The target is a PKD domain-containing protein from Actinomycetes.

Target sequence: MPIHSDNGGRGLRHAHTNFFTPAEQITEVKTIAGVETLMRLTPVEFRWDFGDGTTRVTTTPGASAPKFNTKTATSHIYDETGRYEVTLTIVYIGETSDDGGRTWVLEPDTIQIESDPLQADIFRTVTRNVADDCVENPSAWGCGAPGEDSDPAG

Starting minibinder: MRARLKDGILTVVVFAEEMEEQVEKIFNIVRESGIDSRNIEAIADSEEDALEFFNKLLEKLEEHR

Co-folded model of the target and the binder:
């Protein structure tokens, strides 16, 4: 079961990085001792490990939030730049039906399935109006003409 | 180009209109210097511009590993 993130696991420190999974109910049909048995697994708990020492348990798989820095039930803020291994354990409840799905019997044991890990790459940024900086202070570093030295020591 | 390397941090001023050219130049600098992407800082008009810069840079680095 994959972990998704809206920008492929890439984010900025101190901003919300959204994670989600496409986990949904799984239904199978098996014949046991000549009886057709329907089996269904329903995901009911999501145990997130964000790879920075932080864990969270949710009851939602989350969903895409294409606007960056959106807080969701399954988003996380990283305090430092880095590469983090995000993992997810999904807890399923199981039910069976021997009568073609008319009635379902709850199985006493849950099933836990671990995700493939997702690498989260967290970067650093400073947000400001870069065009206005050069107009107001043409001598600032990074505003030079082509071929000018942009050495920050000056 | 609008970038500097100081104290192990590569700082890049990102201009959306020049994004592809900047990514190419920074990609070459990163490959030559071996600097870790965690030590790259983007100065940009928006978080979206900064993230787009990093997305394009990392895609390029992975293509040429």

Every structure here, and every gain, loss or tie in binding, is computed rather than measured.

When R2V is introduced, the predicted complex is about as tight as before. In the binder's N-terminal loop, Arg2 hydrogen bonds to the backbone of target Gly142. Valine gives up that bond but touches both Gly142 and Trp141, possibly an even trade. The starting design remains the current lead.

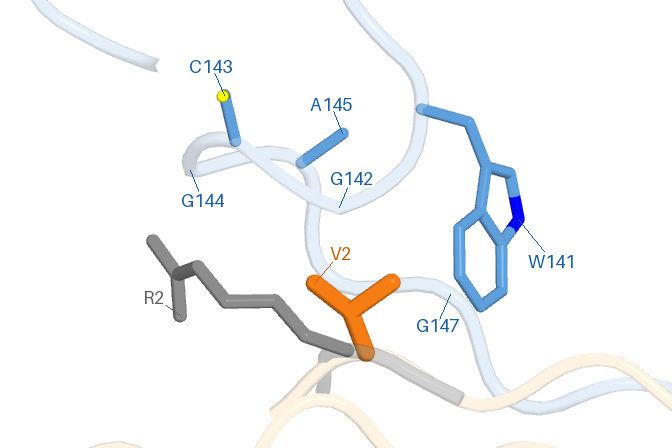
R2V near target Trp141 and Gly142, with the old side chain gray, the new one orange and target residues blue. Throughout, dashed lines are the polar contacts of just the one model drawn; a bond that most other predictions lack is treated as absent in the text.

What R4M, I9Q, S37F and N55D produce together is essentially unaltered predicted binding. Binder position 4 trades target Trp141 for a backbone hydrogen bond with Ser150, and binder Gln9 bonds to target Arg124. The new loop phenylalanine reaches target Gly82 and Arg83 as well as Phe123, while binder Asp55 forms a salt bridge with target Arg10. Gains and losses may cancel, and none of the four is kept.

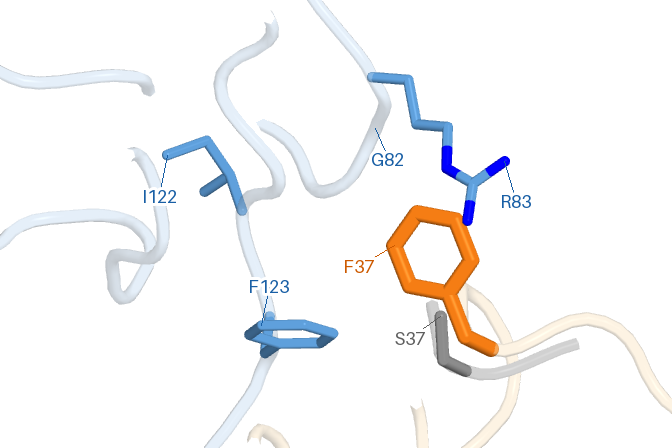
S37F beside target Gly82, Arg83 and Phe123.

Swap in E47M and the design ends up a stronger predicted binder. Glu47, in the binder's second helix, lies against target Leu12 and Phe68 and hydrogen bonds to Asn69. Methionine loses the bond, keeps both hydrophobic neighbours and adds target Ala15. This greasy patch probably suits a nonpolar chain better than a carboxylate, which is costly to pull out of water. E47M joins the current lead.

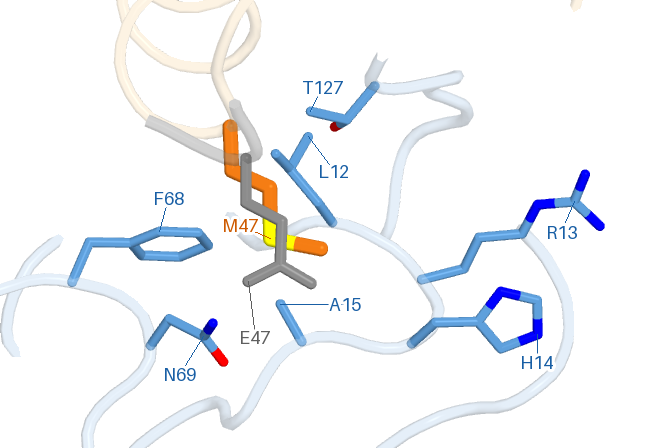
E47M among target Leu12, Ala15, Phe68 and Asn69.

Introduced into the current lead, R38L produces a large predicted loss in binding. The binder's loop residue Arg38 rests against target Gly82, Arg83 and Phe123. Removing a positive charge so near Arg83 might seem helpful, yet the leucine variant cannot be placed reliably on the target. The contacts don't explain why, and the lead is unchanged.

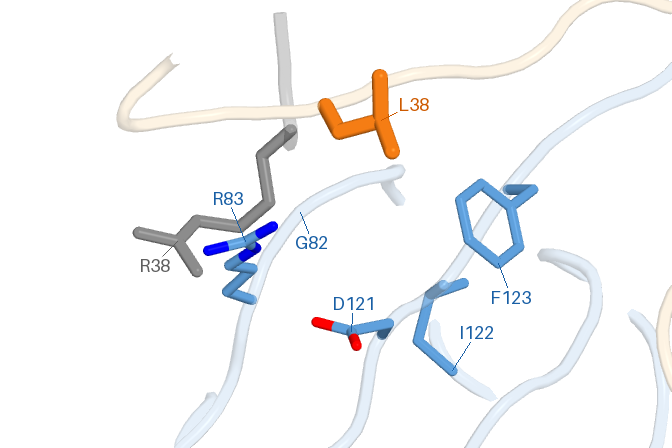
R38L near target Gly82, Arg83 and Phe123.

When F15M is introduced, the modelled complex is tighter. Both side chains at this binder loop position touch target Val130, and elsewhere binder Arg2 loses a salt bridge to target Asp149, so the contacts offer no clear reason for the gain. F15M is carried forward.

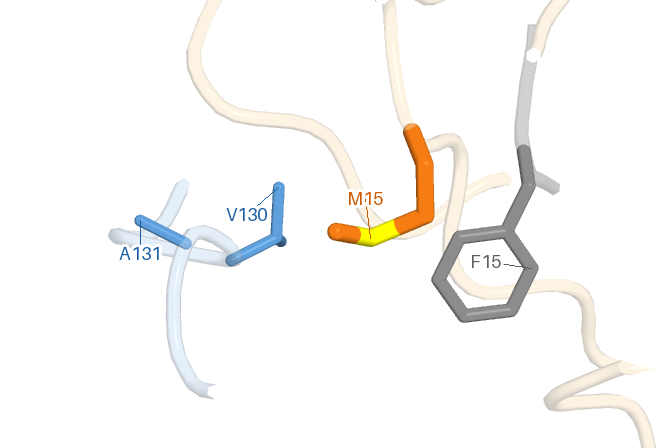
F15M beside target Val130 and Ala131.

What R2I, R4F, N39S and I40F produce is far weaker predicted binding. In the lead, binder Arg2 bonds to the backbone of target Val130 and Asp132, and binder Arg4 lies against target Trp141, while the other two positions hardly meet the target. The variant has no dependable bound structure, and no single mutation can be blamed from this design. All four are dropped.

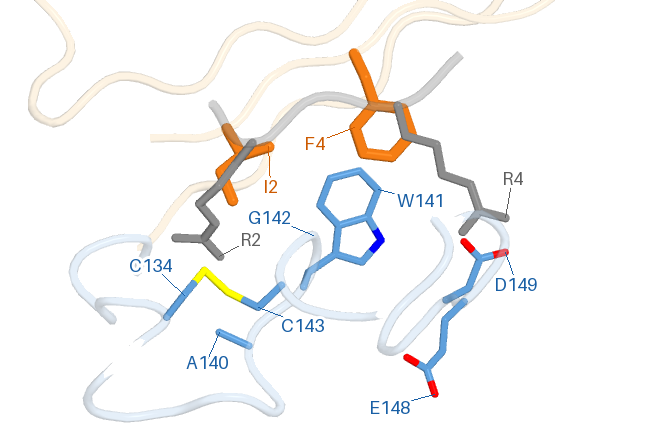
R2I and R4F near target Trp141 and Gly142, with the variant laid onto the earlier design's pose.

Swap in L51F and the design is expected to bind much like the current lead. Leu51, in the binder's second helix, touches target Asn7, Leu12 and Phe68. The larger ring also reaches target Arg10 and Gly11, but binder Asn55 loses its hydrogen bond to target Asn7, which may offset the extra packing. The lead stays as it is.

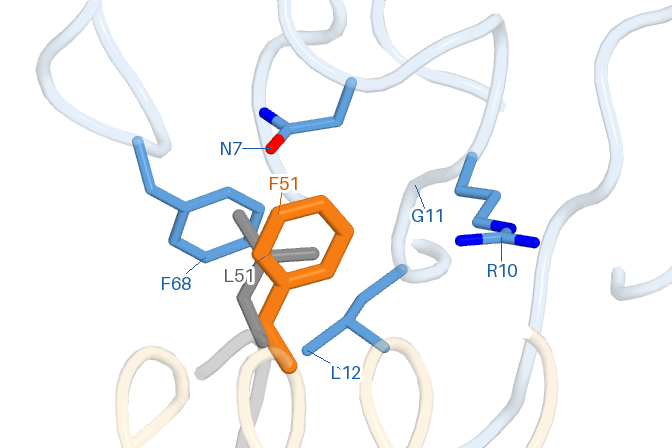
L51F among target Asn7, Arg10, Gly11, Leu12 and Phe68.

Introduced together into the current lead, M15F, R38L, D45N and L51F produce a predicted gain in binding. The restored binder Phe15 still touches target Val130, and binder Asn45 keeps a hydrogen bond to that valine's backbone while losing one to target Arg128. Binder Leu38 covers target Gly82, Arg83 and Phe123 without charge repulsion, and binder Phe51 again adds target Arg10 and Gly11. Salt bridges also appear from binder Asp36 and Glu41 to target Arg83 and Arg124, respectively.

All four mutations are kept, and the credit belongs to the set. Alone, R38L is very damaging and L51F neutral, while M15F undoes an earlier gain, so these effects seem to depend strongly on context.

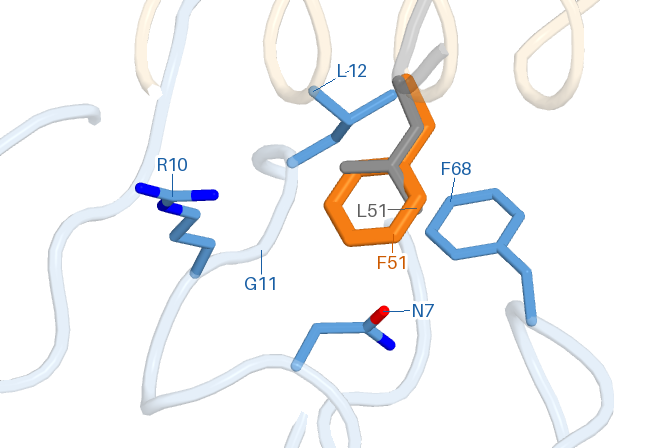
L51F with target Asn7, Arg10, Gly11, Leu12 and Phe68.

When R2V is introduced into this lead, the predicted complex is weaker. Binder Arg2 here bonds to the backbone of target Gly142 and also touches Cys143, whereas valine only touches Gly142. The salt bridge from binder Glu41 to target Arg124 goes too. Unlike in the starting design, valine picks up no contact with target Trp141, which may explain the different result. Arginine stays.

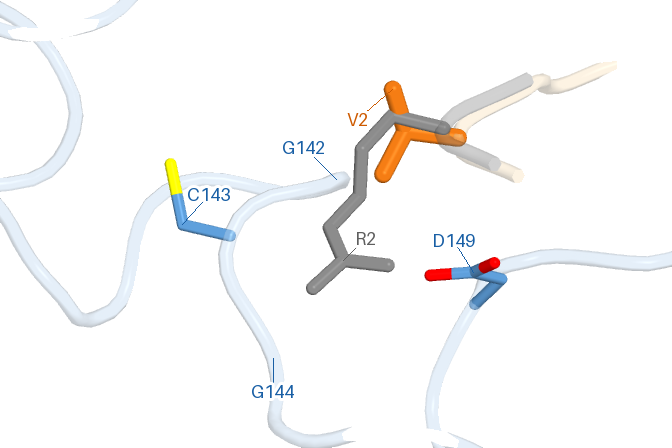
R2V near target Gly142, Cys143 and Gly144.

What E41Y produces is much weaker computed binding. Glu41 sits on the binder's third strand, which pairs with a target strand. It lies against target Arg124 and Val126 and forms a salt bridge with the arginine. Tyrosine yields no trustworthy complex, perhaps because a bulky, uncharged ring fits poorly beside the paired strands. It is not kept.

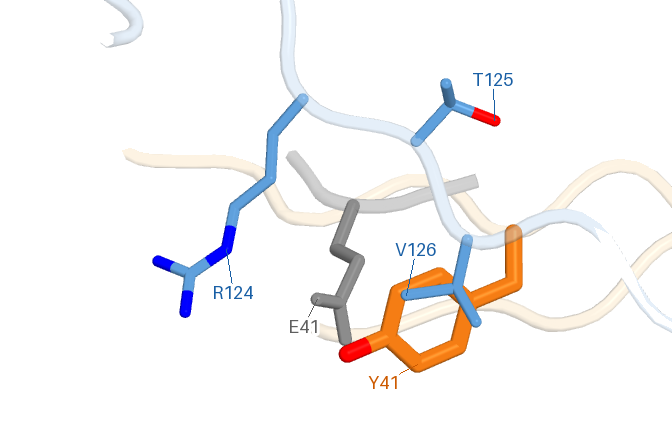
E41Y near target Arg124 and Val126, with the variant laid onto the earlier design's pose.

Swap in E59D and the design is predicted to bind more strongly. Glu59, in the binder's second helix, only grazes target Arg10, whereas aspartate forms a salt bridge with it. The charge is the same, so the shorter chain probably positions it better. Elsewhere, binder Arg2 gains a bond to the backbone of target Cys143, and binder Glu41 loses its salt bridge. E59D enters the current lead.

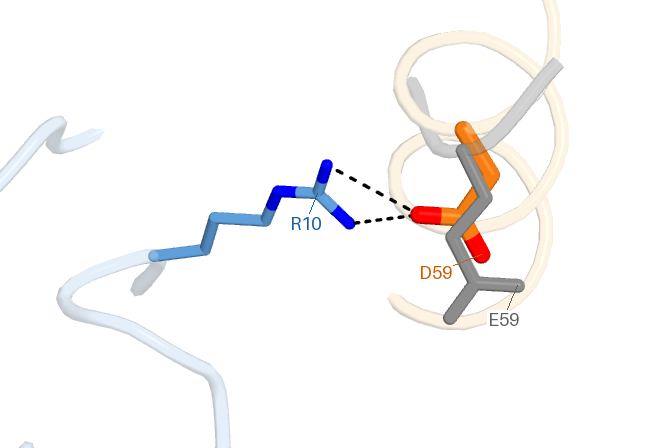
E59D beside target Arg10.

Introduced into the current lead, S33Y produces a large loss in modelled binding. Ser33, in the binder's first helix, has no lasting contact with the target. Tyrosine reaches target Pro152 and Ala153, and binder Glu41 regains its salt bridge, but binder Arg2 loses its bond to target Cys143 and its packing against Gly144. The ring may be displacing the target's C-terminal stretch. Serine stays.

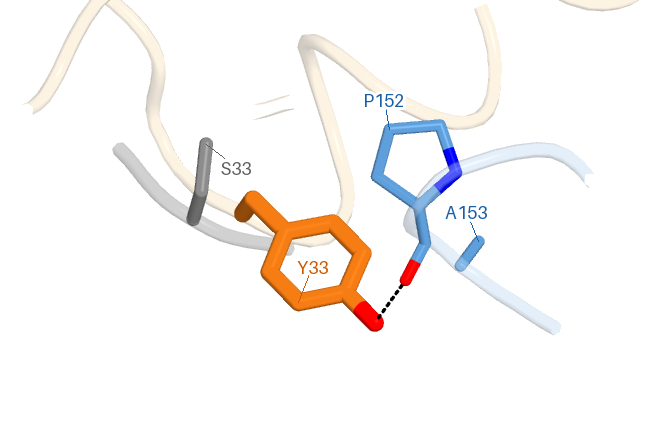
S33Y beside target Pro152 and Ala153.

When R4F is introduced, the complex is predicted to be far weaker. Arg4, on the binder's first strand, lies against target Trp141, and with phenylalanine no reliable binding arrangement emerges. A rigid ring may be unable to follow the target surface as a long, flexible chain can. The mutation is dropped.

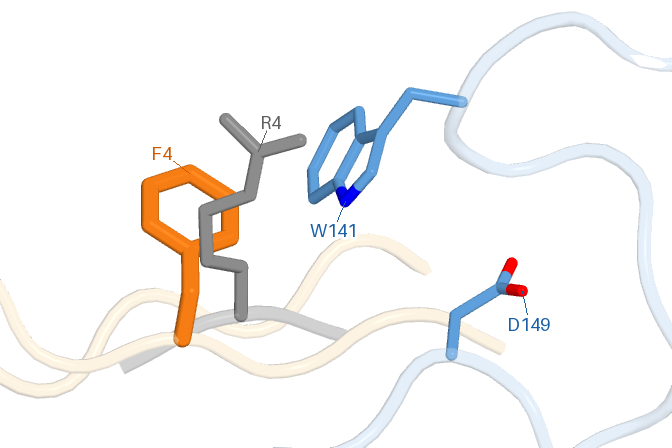
R4F near target Trp141 and Asp149, with the variant laid onto the earlier design's pose.

What K25Q produces is about the same predicted binding. Lysine and glutamine both reach from the binder's first helix to target Pro146, suggesting that this contact needs no charge. Binder Glu41 recovers its salt bridge to target Arg124 without evident benefit, and the lead keeps lysine.

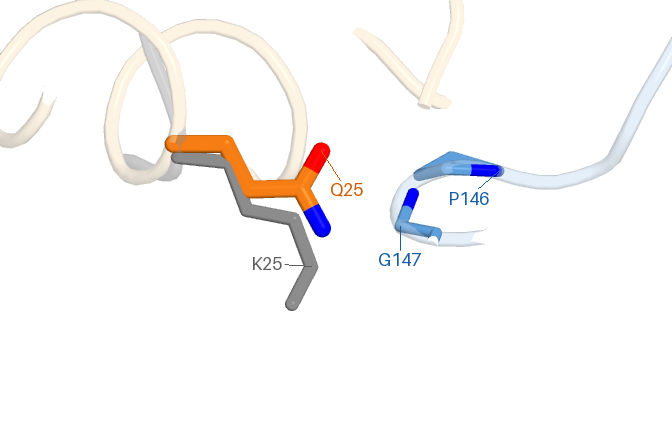
K25Q beside target Pro146 and Gly147.

Swap in R4G and the design ends up a far weaker predicted binder, with no well-defined position on the target. Glycine removes the side chain that meets target Trp141, and its flexibility may also loosen the binder's first strand. Arginine is retained.

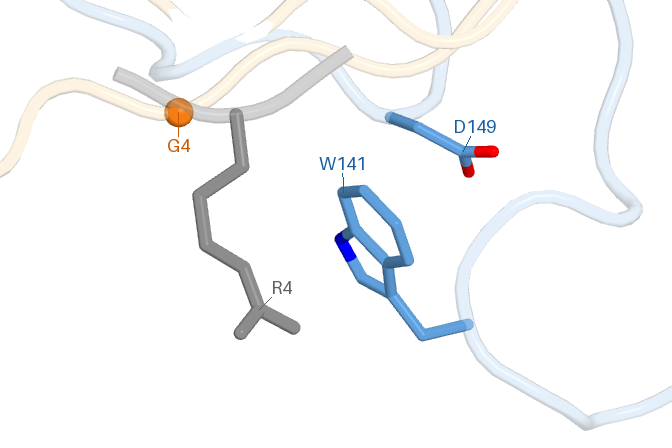
R4G near target Trp141 and Asp149, with the variant laid onto the earlier design's pose.

Introduced into the current lead, R2I, I9K, E18D and M47K produce a predicted loss in binding. Binder Ile2 touches target Trp141 and Gly142 but lacks arginine's hydrogen bonds. Binder Lys9 puts a positive charge near target Arg124, and binder Asp18 loses a glancing contact with target Pro146. Binder Lys47 keeps target Leu12 and Phe68 but no longer reaches His14, Ala15 or Thr125. Several of these changes could contribute, and none is kept.

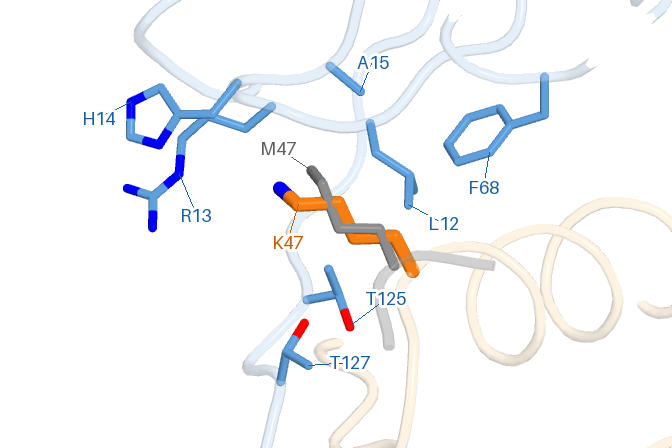
M47K among target Leu12, His14, Ala15, Phe68 and Thr125.

When R2K is introduced, the computed complex is about as tight as the lead's. Binder Arg2 bonds to the backbone of target Gly142, Cys143 and Gly144, while lysine simply rests against the first two. Those bonds therefore look dispensable, provided a long, positive side chain remains. The lead keeps arginine.

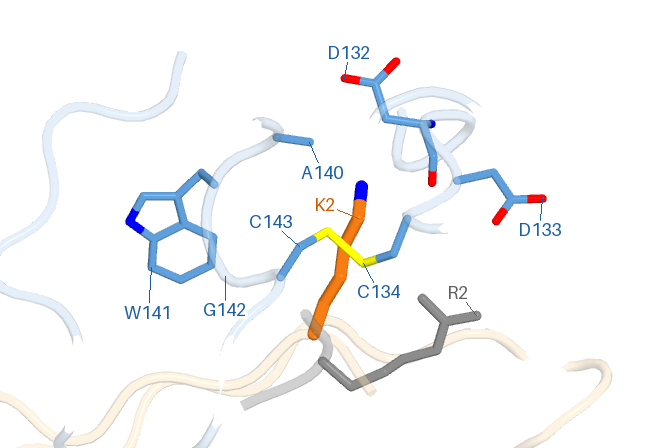
R2K near target Gly142 and Cys143, with the old binder laid onto the new pose.

What L38W produces is far weaker predicted binding. Tryptophan keeps leucine's contacts with target Gly82, Arg83 and Phe123 and adds Asp121. However, binder Asp36 loses its salt bridge to target Arg83, and binder Arg2 loses its bonds to target Gly142 and Cys143. Making room for the big ring may shift the binder. Leucine stays.

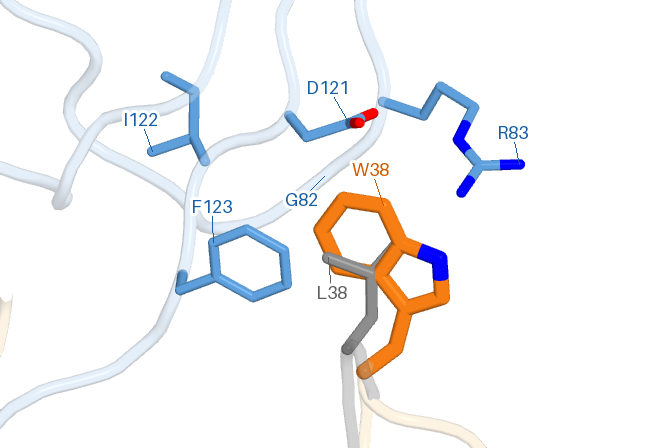
L38W among target Gly82, Arg83, Asp121 and Phe123.

Swap in F51Y and the design is expected to bind far more weakly. Binder Phe51 nestles among target Asn7, Arg10, Gly11, Leu12 and Phe68, but the tyrosine variant finds no convincing fit. Since leucine and phenylalanine are both accepted, the site may lack room or a hydrogen-bond partner for the hydroxyl. Phenylalanine stays.

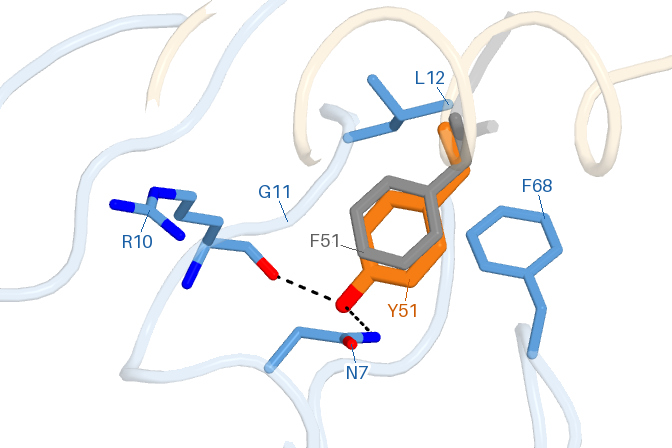
F51Y among target Asn7, Arg10, Gly11, Leu12 and Phe68.

The best design overall carries R38L, D45N, E47M, L51F and E59D. It has a confidently modelled interface and is predicted to bind far better than the start.

Final minibinder: MRARLKDGILTVVVFAEEMEEQVEKIFNIVRESGIDSLNIEAIANSMEDAFEFFNKLLDKLEEHR

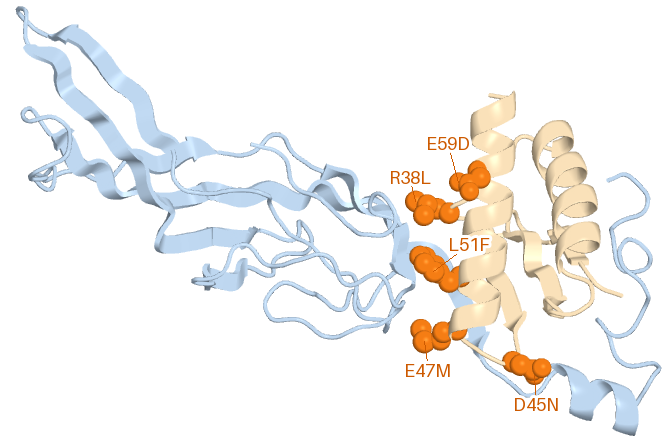
The whole final complex, with the target pale blue, the binder pale orange and side chains that differ from the start as orange spheres.

For this target, the predictions favor a binder strand whose Ala42 and Ala44 pair, backbone to backbone, with target Arg124, Val126 and Arg128. Beside it they favor a nonpolar helix face, with binder Met47, Phe51, Phe54 and Leu58 covering target Leu12, Phe68 and Phe123. Acidic binder residues meet the target's arginines: Asp59 and Glu62 at Arg10, and Asp36 at Arg83. Binder Val13 and Phe15 cover target Val130, while long, flexible side chains such as arginine at binder positions 2 and 4 suit the target loop around Trp141. Leucine at binder position 38 is favored only with its accompanying mutations.

On the binder, the predictions argue against charge at position 47, glycine or phenylalanine at 4, tryptophan at 38, and tyrosine at 33, 41 or 51. Extra contacts from a larger side chain are no guarantee of better predicted binding, especially when interactions elsewhere are lost.